# Side-chain swaps in a minibinder against a fungal peptidylprolyl isomerase

The target, a peptidylprolyl isomerase from leotiomyceta: MASKALSFFSRPGPGLRTSLSTPTSKPTTTRTFSQSAFRMGVTKTQISAGNGVDKPKAGDQITMEYTGNLYDPNAPGGKGKQFDSSVGRGDFKTKIGVGQLIKGWDEGIIETDGGMTLGEKATLLITGDYAYGDRGFPGLIPANATLIFDVQLKAINDKKM

The starting design, an 80-residue minibinder: QPLSAADRETVRRMRAAMASKGWDVSGLSDEDLGRRLAEIRRRYRIMQAPNYSDNFILSLARLVIAEIRGTSPDDPAYFQ

Co-folded model of the target and the binder:
């Protein structure tokens, strides 16, 4: 029930007390703009550097290795239940930056922190609105679930790491 | 509309998963299943991949069969 951990038991942080009368702003929380490294939607944490020069552009075919887990702040590394992985099945090839994937991948791979470079490994923490949204993926990913992916960019078009 | 090789393989795997669950779709062509797969991927923002995991294939099959049968894709009992 990873998504149940997100229904907050509010201790109001300091904060923001807007007296909106409608429930339209279920705030995504952030009572504050945290320090400069936080990015709404997707946060990238580099595990190991790539070659520093070759970056994918929108429309490129990329080859990725990935493992996706539901985010669980009480689990080691934030990694709750694993819902998918390419490991052991062959690498995942996809067109990037064209809206065929969840927004957190398109943005996390191309734009976040200057974009990934060939060979880079990173963790992408992707909030639900940048992932599968209100619908989730029934049977696999709950509605509004925050996801955590370990990814490696193994090829850009025909250029391999 | 011919299916890509990747989508044809995904359809083959979905049929196998459906058969293992006793879900009969023998009256539907590969093209019919491929169109439903494409619609499910758009609706649920599902990554397009040639090599989904077996759990992913089963979840796709469940969504497709729910659509074919006219049941709610969100019905929790259906996903047991």
């Amino acid at each position: 029930m990873a998504s149940k951990a997100l229904s907050f038991f509010s201790r109001p942080g300091p904060g923001l007390r807007t007296s909106l009368s409608t429930p339209t702003s279920k705030p995504t929380t952030t009572r504050t703009f945290s320090q400069s490294a936080f990015r709404m939607g997707v946060t990238k944490t580099q595990i190991s550097a790539g070659n520093g020069v070759d970056k994918p552009k929108a429309g490129d075919q990329i080859t990725m290795e990935y493992t996706g887990n539901l985010y669980d702040p009480n689990a080691p590394g934030g990694k709750g239940k694993q819902f998918d992985s390419s490991v052991g099945r062959g690498d995942f090839k996809t067109k990037i930056g064209v809206g065929q994937l969840i927004k957190g991948w398109d943005e996390g791979i191309i734009e976040t922190d200057g974009g990934m470079t060939l060979g880079e490994k990173a963790t992408l923490l992707i909030t639900g609105d940048y992932a599968y949204g209100d619908r989730g993926f029934p049977g696999l990913i709950p509605a509004n679930a925050t996801l955590i992916f370990d990814v490696q960019l193994k090829a850009i078009n025909d250029k391999k790491m | 509309q011919p299916l890509s090789a990747a989508d044809r393989e995904t359809v083959r795997r979905m049929r196998a998963a459906m058969a293992s669950k006793g879900w009969d779709v023998s009256g539907l062509s590969d093209e019919d299943l491929g169109r439903r797969l494409a619609e499910i991927r758009r609706r649920y923002r599902i990554m397009q991949a040639p090599n989904y995991s077996d759990n992913f294939i089963l979840s796709l099959a469940r969504l497709v069969i729910a659509e074919i049968r006219g049941t709610s894709p969100d019905d929790p009992a259906y996903f047991q």

The site centred on a hydrophobic pocket lined by target Y66, F92, L101 and W105, which held M47 from the loop between the binder's second and third helices. Binder helix 3 lay against the target loop running from R135 to L140, while target D84 and R89 formed a charged edge.

All structures and effects on binding described here came from computation, not experiment. Each trial made one or two swaps in the working design, the best binder up to that point, and was compared with it.

1. Y52F removed the hydroxyl from a binder loop tyrosine that only grazed target R89. Predicted affinity was lower, and the swap was dropped. The variant could not be placed reliably on the target, and so faint an original contact does not explain the loss.

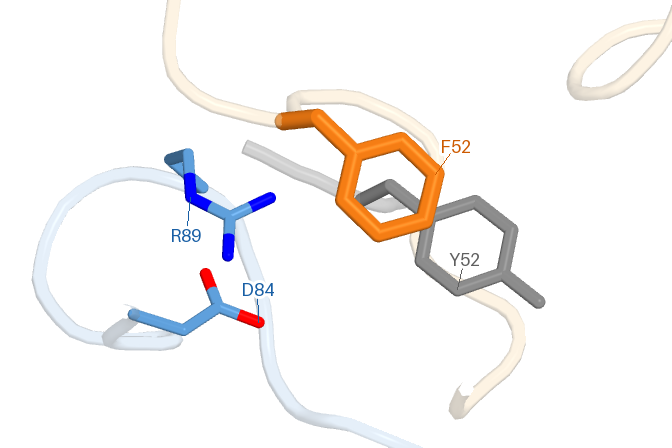
Y52F beside target D84 and R89, with the old side chain in gray, the new one in orange and target residues in blue. Each close-up shows one of several predicted models, with close polar atoms joined by dashes; some don't hold up in repeat predictions, and the text doesn't count them.

2. F56K/L60I changed two residues in binder helix 3: F56 had rested against target D84, F137 and L140, and L60 against F137. The pair was predicted to be deleterious and was discarded. No dependable bound structure emerged. A lysine charge beside two hydrophobic side chains may have been costly, as may a β-branched isoleucine within a helix.

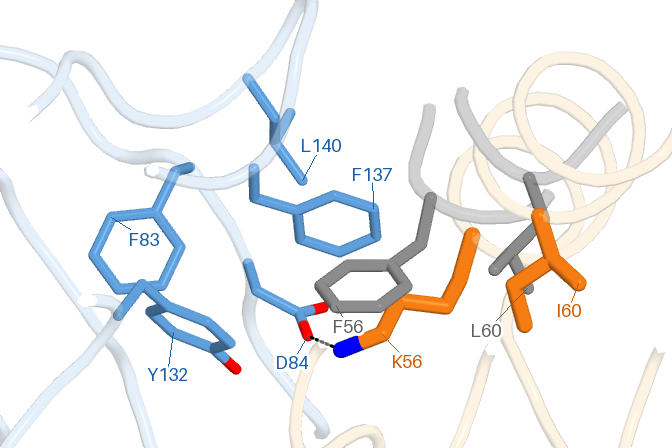
F56K/L60I with target D84, Y132, F137 and L140.

3. R45P/I46P put two prolines in the binder loop, where R45 had brushed target I102 and Y132, and I46 had leaned on target F137. The change was predicted to be neutral, so the working design stayed. P45 now met target Y132, and P46 met target Q100. Elsewhere, gains and losses may have cancelled: binder N55 gained a hydrogen bond to the backbone of target F83, for example, while binder N51 lost one to target R89.

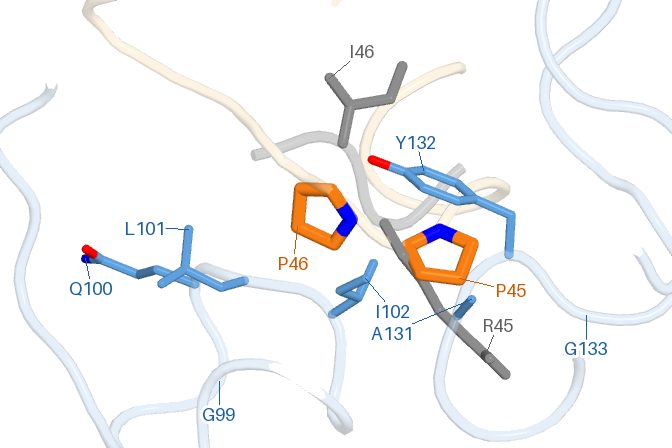
R45P/I46P with target Q100, L101, I102 and Y132.

4. N51H/P73M replaced two binder loop residues. N51 had hydrogen-bonded to target R89 and the backbone of G90, while P73 had lightly touched target P138. Predicted affinity fell, and neither swap was kept. With no trustworthy model of the complex, disrupted hydrogen bonds and a loosened loop were both possible causes.

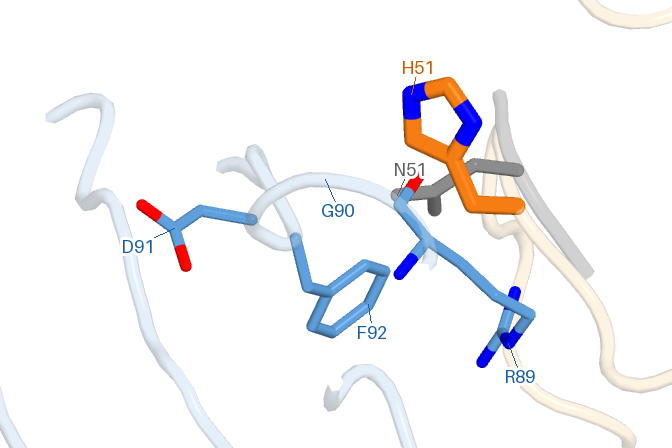
N51H with target R89, G90, D91 and F92.

5. S53E placed an acid at a binder loop position in marginal contact with target D84 and R89. It was predicted to be deleterious and was set aside. Its placement on the target was uncertain, but repulsion from D84 may have outweighed any attraction to R89.

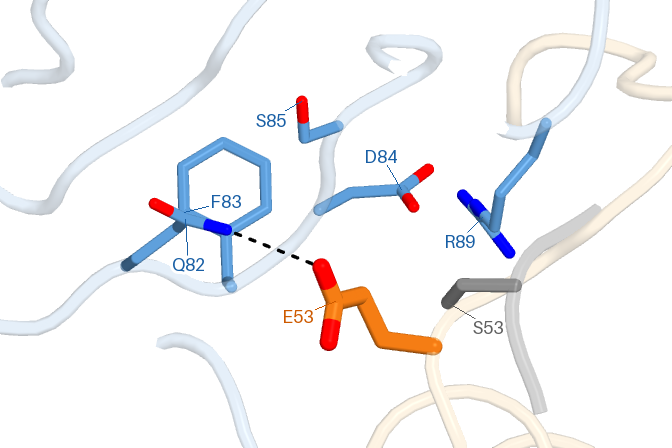
S53E with target Q82, D84 and R89.

6. S59A/D74Y altered a helix 3 serine lying against target F137 and a loop aspartate just reaching target P138. Predicted affinity was higher, and this became the working design. Binder A59 contacted both F137 and L140 of the target, while Y74 lay against target P138 and hydrogen-bonded to the backbone of R135. More nonpolar surface probably suited this largely hydrophobic loop, though the trial did not separate the two swaps.

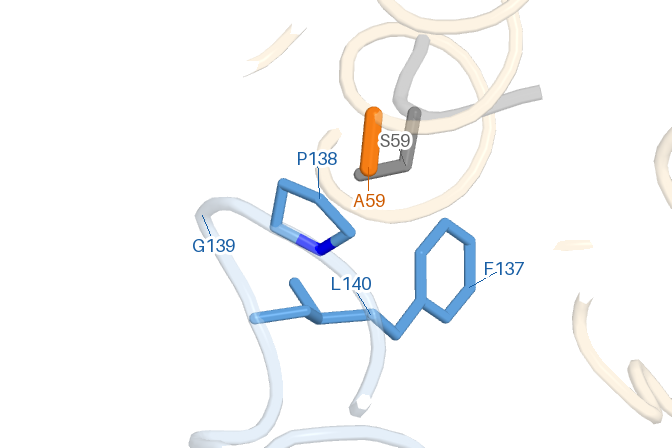
S59A with target F137, P138, G139 and L140.

7. A49I enlarged a binder loop alanine that had sat against target F92. The swap was predicted to be beneficial and was carried forward. Isoleucine reached target Y66, S86 and R89 as well as F92, apparently filling space that a methyl group could not. The binder also shifted: its R45 gained contact with target Q100 and a backbone hydrogen bond to Y132, while its N51 lost hydrogen bonds to the target backbone at R89 and G90.

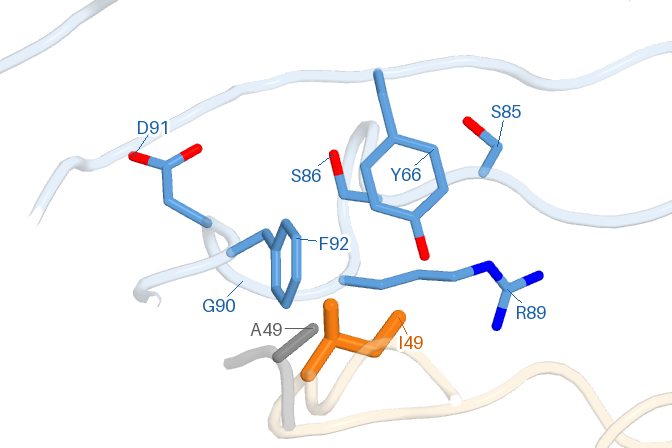
A49I with target Y66, S86, R89 and F92.

8. R45F replaced a binder loop arginine that by now ran along target Q100, L101 and I102 and hydrogen-bonded to G99 and Y132. Predicted affinity dropped, so arginine stayed. Phenylalanine kept only the L101 contact and the bond from its own backbone to Y132. The rigid ring probably could not match arginine's reach, and it had no donor for the G99 backbone.

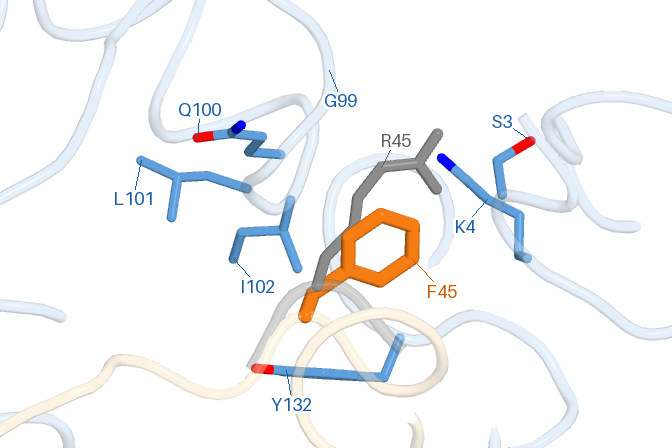
R45F with target G99, Q100, L101, I102 and Y132.

9. P73M was tried alone, with the binder loop proline now resting on target P138. Predicted affinity was far lower, and the swap was rejected. No reliable complex was obtained. Proline restricts its own backbone, so it may have held this loop in shape against the target.

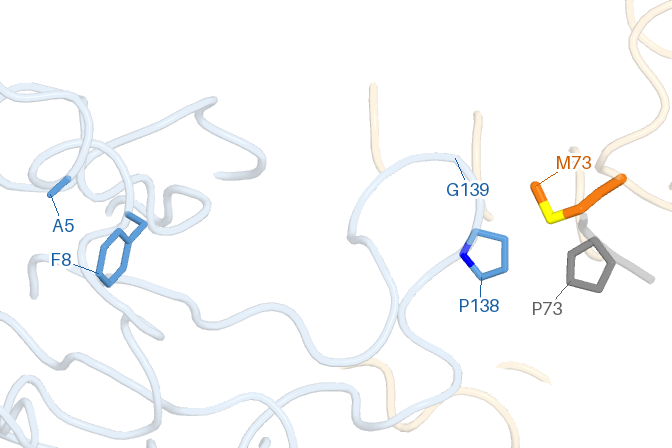
P73M with target P138 and G139.

10. A38R/A59S changed a helix 2 alanine with no persistent target contact and restored serine in helix 3, where A59 had touched target F137 and L140. The pair was predicted to be deleterious, and both alanines remained. R38 found no lasting partner, while S59 kept both contacts and added a hydrogen bond to the backbone of target P138. These contacts do not explain the loss. Burying a hydroxyl may have cost more than the bond repaid, but R38 could also have contributed.

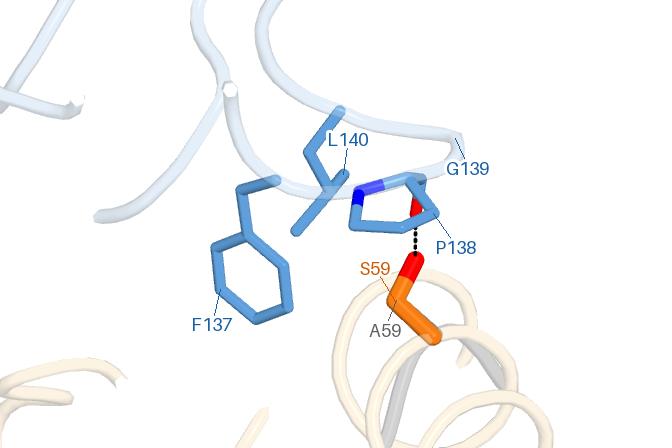
A59S with target F137, P138 and L140.

11. S53L/N55D swapped a binder loop serine that skimmed target R89 and a helix 3 asparagine that skimmed target L140. Predicted affinity rose, and both swaps joined the working design. L53 settled against target D84 and R89, while D55 made only glancing contact with target K81 and L140. Leucine may have covered the carbon portions of its charged neighbours without the repulsion suspected for glutamate, and D55 may have been drawn to K81.

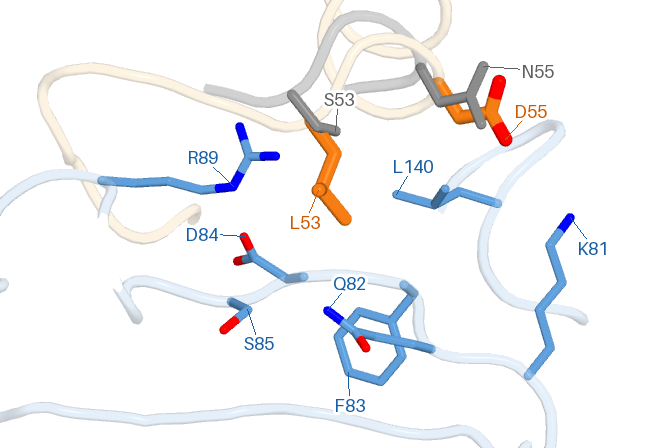
S53L/N55D with target K81, D84, R89 and L140.

12. M47P shortened the binder loop residue that reached into the pocket among target Y66, F92, W105 and F149. It was predicted to be strongly deleterious and went no further. Proline touched only Y66 and F92, presumably leaving the depth of the pocket empty.

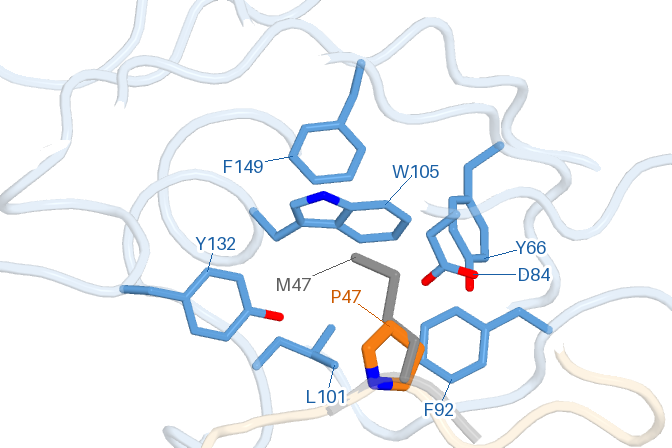
M47P with target Y66, F92, W105 and F149.

13. Q48P changed the next binder loop residue, which had scarcely contacted target F92. Predicted affinity was much lower, so glutamine was retained. Proline did lie against F92, but binder R45 lost contact with target Q100 and I102, and binder I49 with target S86. The constrained backbone probably pulled its neighbours out of position.

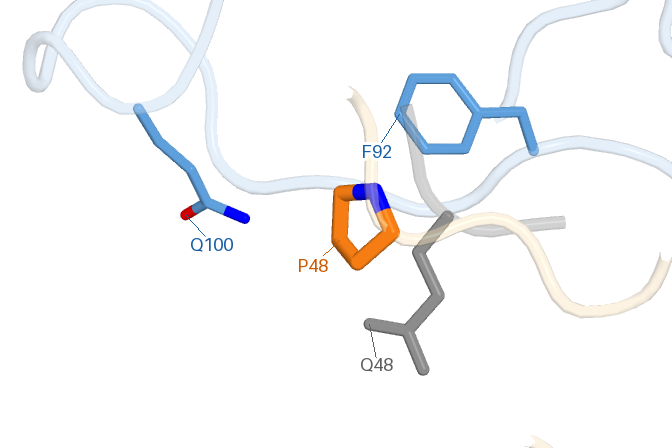
Q48P with target F92 and Q100.

14. L60G removed a helix 3 side chain at the fringe of target F137. Predicted affinity fell sharply, and the working design was unchanged. The variant had no well-defined bound position. The small lost contact hardly accounts for this; more likely, leucine supported the binder's fold and flexible glycine weakened the helix.

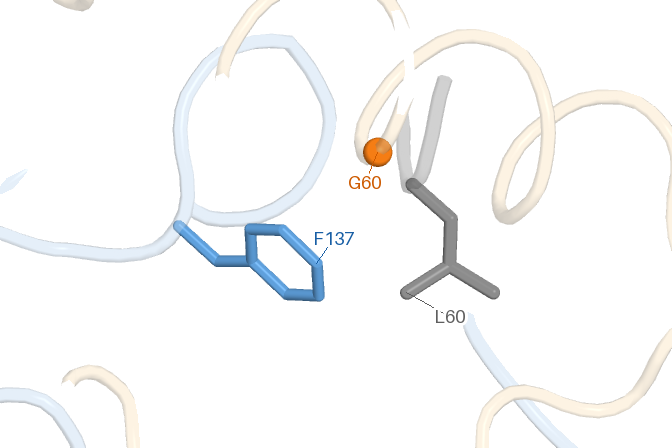
L60G with target F137.

15. F56M exchanged the helix 3 ring lying against target D84, F137 and L140 for a flexible thioether. The swap was predicted to be beneficial and was kept. Methionine had the same three partners, and binder L53 gained contact with target Q82. It may have fitted more easily than phenylalanine while remaining nonpolar, unlike the earlier lysine.

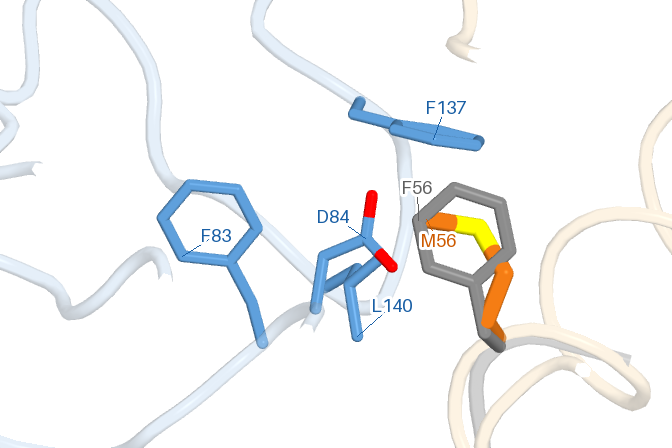
F56M with target D84, F137 and L140.

The best design carried A49I/S53L/N55D/F56M/S59A/D74Y. Its predicted affinity was far higher than that of the start, and its interface was modelled with confidence: QPLSAADRETVRRMRAAMASKGWDVSGLSDEDLGRRLAEIRRRYRIMQIPNYLDDMILALARLVIAEIRGTSPYDPAYFQ

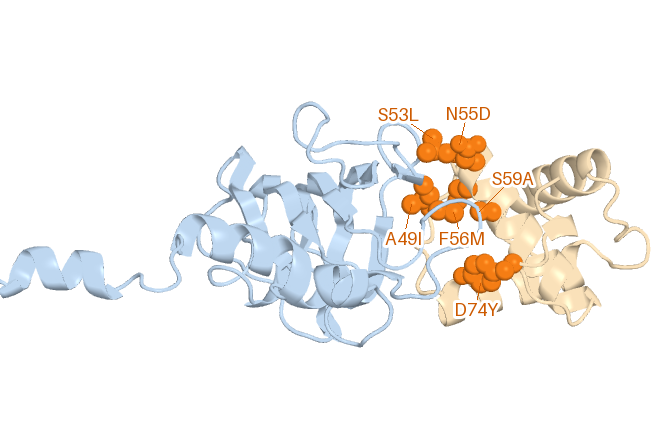
The whole final complex, with the target in pale blue, the binder in pale orange and side chains that differ from the start as orange spheres.

For this target, the predictions favored a binder that filled the aromatic pocket with a long hydrophobic side chain, M47, backed by a branched one, I49. Beside them, binder R45 supplied reach and hydrogen bonding along target G99 to I102, although it had been replaceable in a double proline swap before the binder shifted.

Along the target's R135 to L140 loop, the favored binder offered flexible, nonpolar M56, small A59, rigid P73 and aromatic Y74. At the charged edge it offered nonpolar L53 and acidic D55, which formed a salt bridge with target K81 in the final model. The support for A59/Y74 and L53/D55 came only from paired swaps.

The predictions argued against proline at binder positions 47 and 48, phenylalanine at 45 and 52, glutamate at 53, glycine at 60 and methionine at 73. Even residues with little target contact could be costly to change, perhaps because they held the interface in shape.